The binder covered a patch of helix and strand on a heavy metal chaperone from Pontimonas, where hydrophobic side chains lay among acidic and polar ones. The binder was a nanobody, numbered here sequentially along its chain. All structures and binding effects described here were computed, with nothing measured.

Target sequence (possibly one domain of the protein): MSTLVVEVSGMTCDHCVGSVSGALGALEGVESVDVDLDPKGRSTVTVSHGGGDLLADVAQAVAAEGYTLEAVTENS

Starting nanobody: QVQLQESGGGLVQPGGSLRLSCAASGTISHFDDAGWYRQAPGKERELVASIFSSGFTYYAESVEGRFTISRDNVKNTLYLQMNSLKPEDTAMYYCRDYNPYSWGQGTQVTVSS

Computed backbone of the complex, before any changes:
């Protein structure tokens, strides 16, 4: 089990959480997605996955939903 | 579609420095979210460094403090400055644009004592 934690800005509501969780959950190898929403700042998105390097895929998905990847705080 | 071309590789002694460049053809790729990867003989390709549209940079633990990723939005070019090179840095280095996805063809870096 591997964990990728990123901070994302631009998410302002629960609909945004659903969109991001859905897009990330659809990536190959993702086991779970948790979003700690902060609509006025940086939300924390935690992706649990089976292994490999998902950072590029997560960055692409976040950008495609219209949000900004601000930091990587864990990539195990 | 988008074609990426790395340059700047070569043979260098341990402790030396190299600067890799990655140029994109056309105006589609801006390296907003992008990175450098490497693959040593017999090993899997691994992430070396990423840069994001926010300006945040991420580095593999093995290169932290020695390598610096950057980009030039005017020249549409991604860079990797490699300092304090070690024999274990020997690999084919690839650039990658994360959106749209594309890979470069690679440039060889060889660090030999």
């Amino acid at each position: 089990m591997s964990t990728l934690v990123v901070e994302v800005s631009g998410m302002t509501c629960d609909h945004c959480v659903g969109s991001v969780s859905g897009a990330l959950g659809a990536l190959e190898g993702v086991e779970s997605v948790d979003v700690d929403l902060d609509p006025k700042g940086r939300s924390t998105v935690t992706v649990s996955h089976g292994g490999g390097d998902l950072l590029a895929d997560v960055a692409q998905a976040v950008a495609a939903e219209g949000y900004t990847l601000e930091a990587v705080t864990e990539n195990s | 579609q988008v074609q990426l071309q790395e340059s700047g590789g070569g043979l260098v002694q341990p402790g030396g420095s190299l600067r890799l460049s990655c140029a994109a053809s056309g105006t589609i790729s801006h390296f907003d979210d992008a990175g450098w990867y490497r693959q040593a003989p017999g090993k899997e390709r691994e992430l070396v460094a990423s840069i994001f549209s926010s300006g945040f940079t991420y580095y593999a633990e093995s290169v932290e403090g020695r390598f610096t990723i950057s980009r030039d939005n005017v020249k549409n070019t991604l860079y990797l400055q490699m300092n304090s090179l070690k024999p274990e840095d020997t690999a084919m280095y690839y650039c990658r644009d994360y959106n749209p996805y594309s890979w470069g063809q690679g440039t060889q870096v060889t660090v030999s004592s």

The target's helix supplied L55, A56, D57, A59 and Q60, with D53 in a nearby loop, and its strand supplied L69, E70, A71, V72 and N75. The nanobody's CDR2 spanned both elements, its CDR3 met the helix, and its framework Y37 hydrogen-bonded to target D53. This was the first working design.

## Design 1

D33F+F52V+Y101E was expected to hurt binding badly. In CDR1, D33 had rested on target A59, while F52 in CDR2 covered target L55, A59, L69 and V72. Y101 in CDR3 had hydrogen-bonded to target D57. No reliable pose emerged. Valine may have left the hydrophobic patch underfilled, and glutamate may have repelled D57.

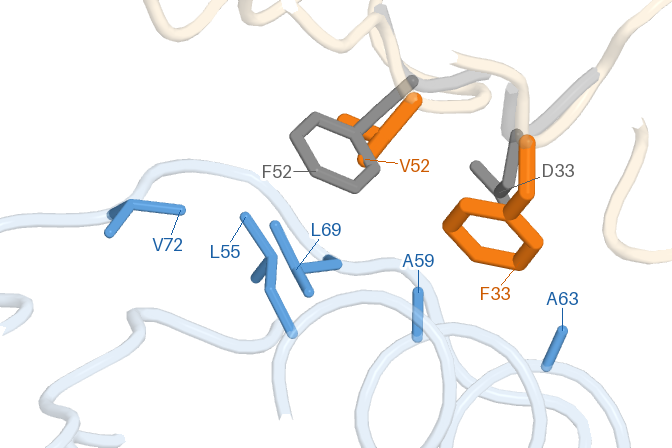
F52V and D33F overlaid on the earlier pose near target L55, A59, L69 and V72, with old side chains gray, new ones orange and target residues blue. The close-ups each come from a single predicted structure, whose polar contacts are dashed; the text goes by what most predictions agree on, which may be fewer bonds.

## Design 2

D33N+P100Y+Y101G came out ahead in the prediction and became the working design. N33 only grazed target A59 and A63. Y100, replacing a proline with no steady contact, brushed target Q60, as did G101, which gave up the tyrosine's packing and hydrogen bonds along the helix.

The gains appeared elsewhere in CDR3. R96 now lay against target A56 and formed a salt bridge with target D57, and N99 traded packing on Q60 for a backbone hydrogen bond to it. Removing the tyrosine may have let arginine reach the acid, though no mutation was tested alone.

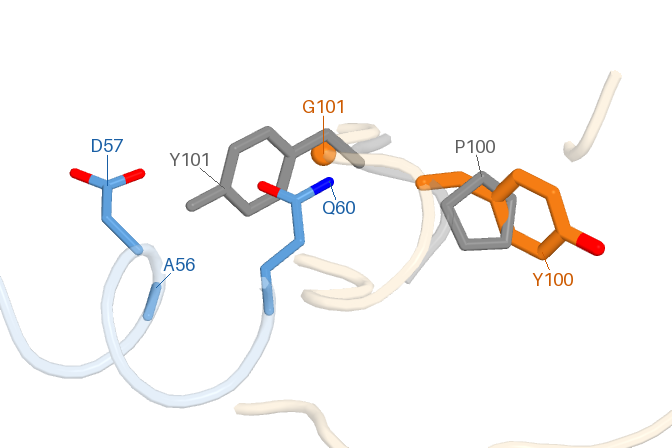
Y101G and P100Y beside target A56, D57 and Q60.

## Design 3

With F52H+F56W, the nanobody was far less likely to bind, by the model. F52 had covered the hydrophobic patch, and its CDR2 neighbor F56 had lain along target E70, A71 and V72. The variant could not be placed with confidence. Histidine was perhaps too polar for the patch, or tryptophan too bulky for the strand.

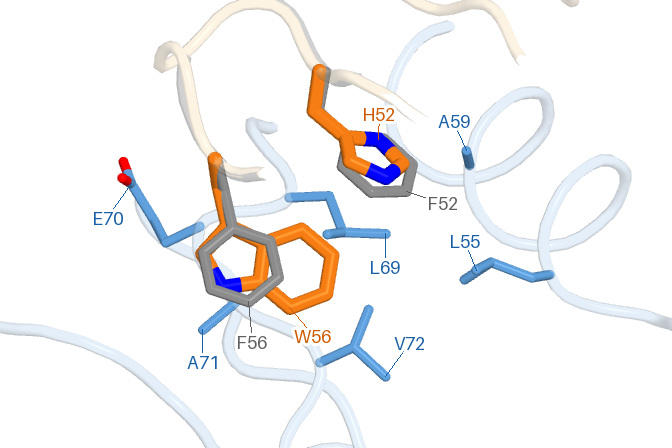
F56W and F52H overlaid on the earlier pose near target L55, A59, L69 and E70 to V72.

## Design 4

S54G+R96S fell far behind in the prediction. S54 in CDR2 had hydrogen-bonded to the backbone of target L69 and leaned on E70, which glycine merely skimmed. S96 made no lasting contact, so the salt bridge to target D57 vanished, and N99 also lost its bond to target Q60. Weakening polar anchors on both strand and helix probably explained the drop.

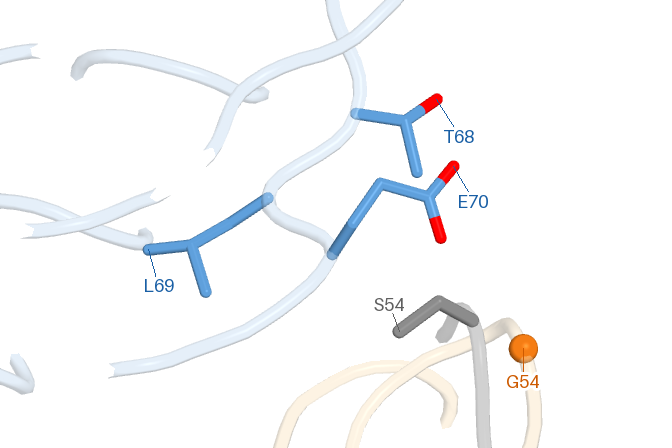
S54G beside target T68, L69 and E70.

## Design 5

Y58I+Y98P was expected to be a much weaker binder. Y58 in CDR2 had packed against target L55, V72 and N75 and hydrogen-bonded to N75, while Y98 in CDR3 sat on target A56. No dependable pose remained. Isoleucine lacks the ring and hydroxyl, and proline could have distorted CDR3.

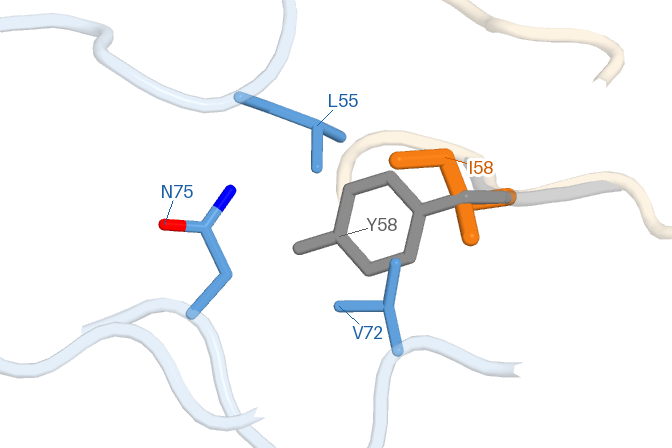
Y58I overlaid on the earlier pose near target L55, V72 and N75.

## Design 6

F56Y+N99D was expected to help, and the pair joined the working design. Y56 kept the ring's packing on target E70, A71 and V72 and added a hydrogen bond to the V72 backbone. D99 held the same backbone bond to target Q60 as asparagine had.

A hydroxyl suits a ring lying beside exposed strand backbone, so the new bond was the likelier source of the gain. A contribution from D99 could not be excluded.

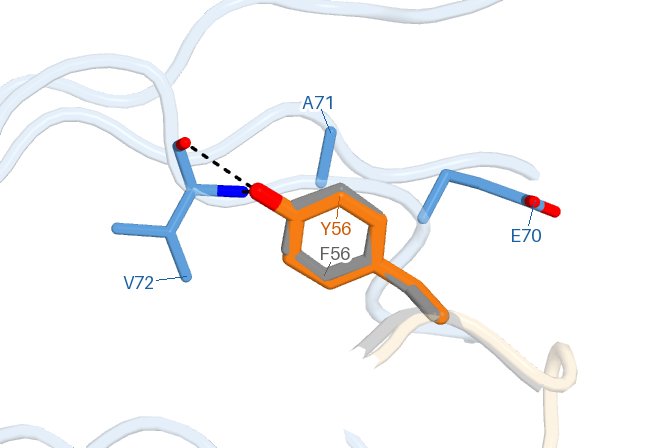
F56Y beside target E70, A71 and V72.

## Design 7

The prediction put S54G+Y58F+Y98S well behind the working design. The mutations removed the hydroxyls suited to bonding with target L69 and N75, along with the ring on target A56. Without a trustworthy pose, the seemingly mild Y58F could not be judged apart from its companions.

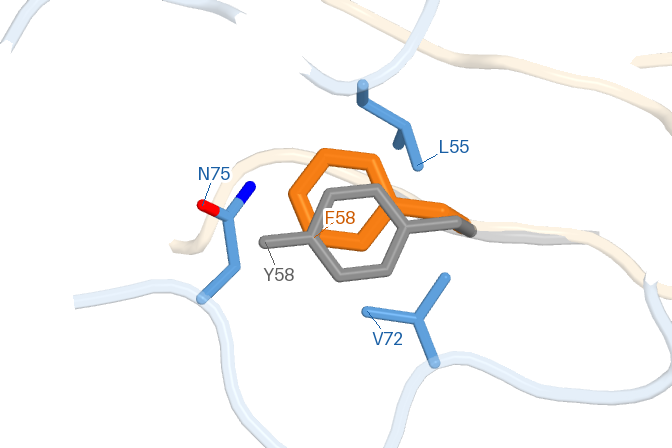
Y58F overlaid on the earlier pose near target L55, V72 and N75.

## Design 8

S50P+Y56P+R96T was expected to hurt considerably. In CDR2, P50 pressed on target L55 and V72, where serine had only grazed L55, but P56 and T96 lost steady contact with the target. The pose shifted: framework Y37 and L47 gained packing, F52 moved from target A59 toward E70, and S54 left the strand. The added packing apparently could not replace the strand contacts and salt bridge.

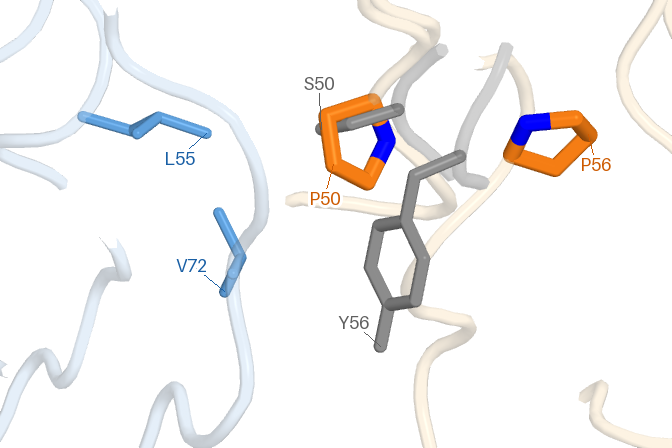
Y56P and S50P near target L55 and V72, with the old binder overlaid on the new pose.

## Design 9

S54D+Y56F+D99N made binding much less likely, by the model, and gave no credible pose. Two of these mutations simply restored residues of design 2, which had docked well, so S54D was the only difference from that design. Serine had bonded to the target's L69 backbone right beside E70. Aspartate there probably faced charge repulsion, and its side chain would not normally donate a hydrogen bond.

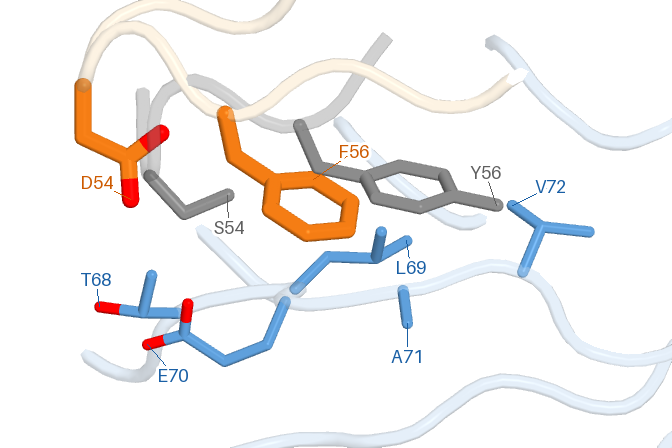
Y56F and S54D beside target T68 to V72.

## Design 10

F52I+Y98H+D99E came out far behind in the prediction, with its placement uncertain. In the working design, F52 covered target L55, A59 and L69, Y98 rested on A56, and D99 bonded to Q60. Branched isoleucine may not have matched the flat ring, although either CDR3 mutation could also have contributed.

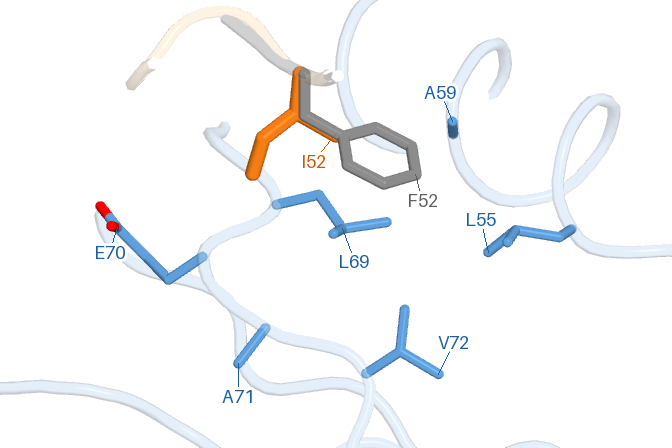
F52I overlaid on the earlier pose near target L55, A59, L69 and V72.

## Design 11

A much weaker binder was expected from Y58W+Y98A. No pose was convincing, so any explanation rested on the old contacts. Tryptophan might have crowded target L55 and V72 without reproducing the bond to N75, and alanine offered little to cover target A56.

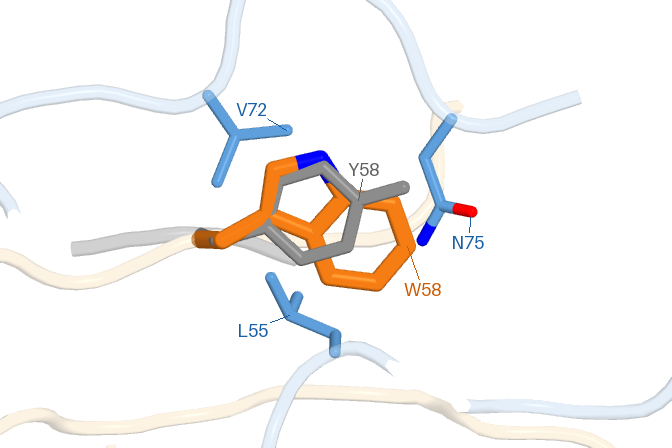
Y58W beside target L55, V72 and N75.

## Design 12

Y56T+Y98L was expected to hurt sharply. L98 packed against target L55 as well as A56 and made a backbone hydrogen bond to Q60. T56 bonded to the target's E70 backbone but lost the ring's packing and its bond to V72. F52 traded target A59 for E70 and A71, S54 lost its bond to L69, and Y58 came off L55. The disruption across CDR2 probably outweighed leucine's extra contacts.

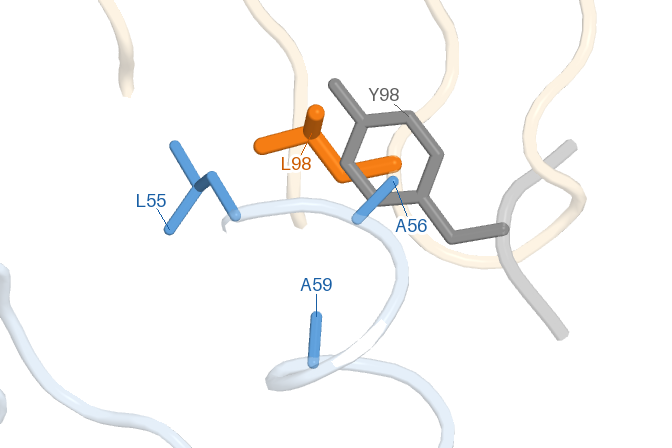
Y98L beside target L55, A56 and A59.

## Design 13

By the model, F52Y+Y56R+Y98F was far less likely to bind, and no firm pose was found. Y52 would have brought a hydroxyl toward target L55, A59 and L69, while F98 kept a ring for target A56. Arginine might seem a match for target E70, but it replaced a ring that had lain along the strand.

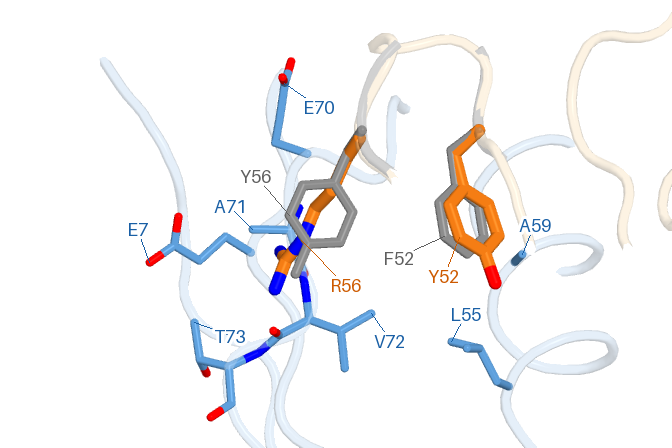
F52Y and Y56R overlaid on the earlier pose near target L55, A59, E70 and V72.

## Design 14

S50M+F52L trailed by a wide margin in the prediction. S50 had scarcely reached target L55, whereas F52 sat squarely on the hydrophobic patch. Both replacements were hydrophobic, yet the docking became unreliable, suggesting that shape mattered too. Methionine may have crowded the site, or leucine underfilled it.

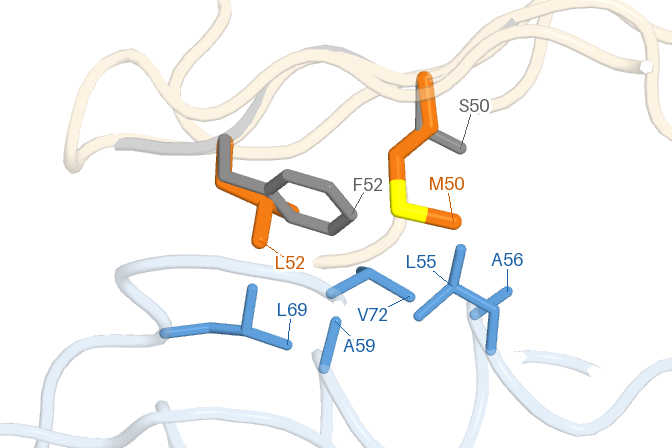
F52L and S50M overlaid on the earlier pose near target L55, A59, L69 and V72.

## Design 15

Y56W+Y98D was expected to be a far weaker binder and yielded no secure pose. Tryptophan discarded the hydroxyl that appeared to reach the target's V72 backbone. Aspartate replaced the ring on target A56 with a negative charge, plausibly an unwelcome one so close to target D57.

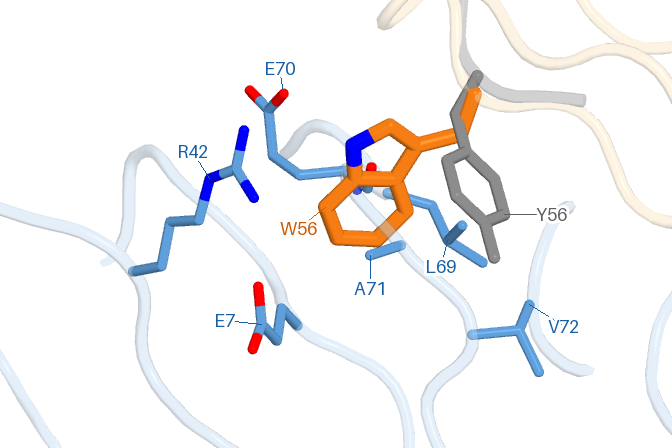
Y56W overlaid on the earlier pose near target L69, E70, A71 and V72.

## Design 16

F52L+Y56W+R96M landed far behind in the prediction, with no well-defined pose. The first two mutations altered the rings on the hydrophobic patch and the strand, and methionine could not form arginine's salt bridge with target D57. Their separate costs remained unknown.

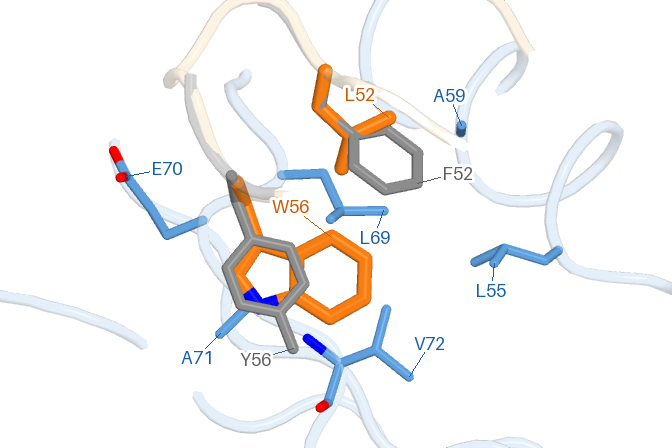
F52L and Y56W overlaid on the earlier pose near target L55, A59, L69 and E70 to V72.

## The resulting design

Design 6 was the best overall, carrying D33N+F56Y+N99D+P100Y+Y101G. It was expected to be a much stronger binder than the start, and its interface was predicted with confidence.

Final nanobody: QVQLQESGGGLVQPGGSLRLSCAASGTISHFDNAGWYRQAPGKERELVASIFSSGYTYYAESVEGRFTISRDNVKNTLYLQMNSLKPEDTAMYYCRDYDYGSWGQGTQVTVSS

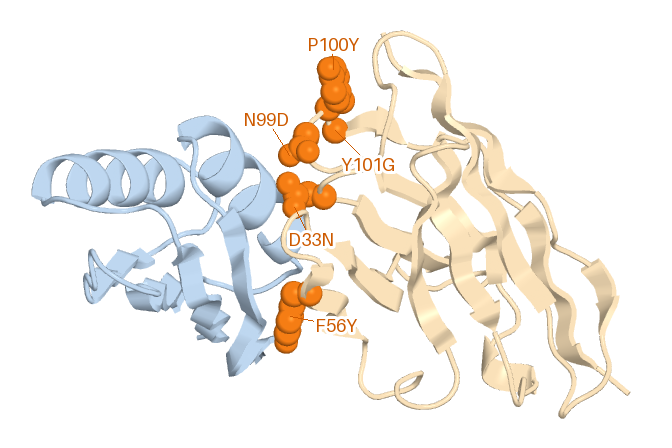
The final complex, with the target pale blue, the binder pale orange and side chains that differ from the start as orange spheres.

## What the predictions favored

In CDR2, the predictions favored phenylalanine at 52 over target L55, A59 and L69, and a small, neutral hydrogen-bonding serine at 54 beside the target's L69 backbone. They favored tyrosines at 56 and 58, combining ring packing with hydrogen bonds to the target's V72 backbone and N75.

On the helix side, they favored binder R96 paired with target D57, Y98 on target A56, and a backbone bond from position 99 to target Q60. Framework Y37 kept its bond to target D53. Binder position 101 did not need a large side chain.

The clearest thing to avoid was an acid at binder position 54, next to target E70. Every design that replaced F52, Y58, R96 or Y98, or put anything but phenylalanine or tyrosine at 56, also fell far behind in the prediction. Those mutations always came in groups, so they argued for preserving this set of contacts without showing that each residue was indispensable.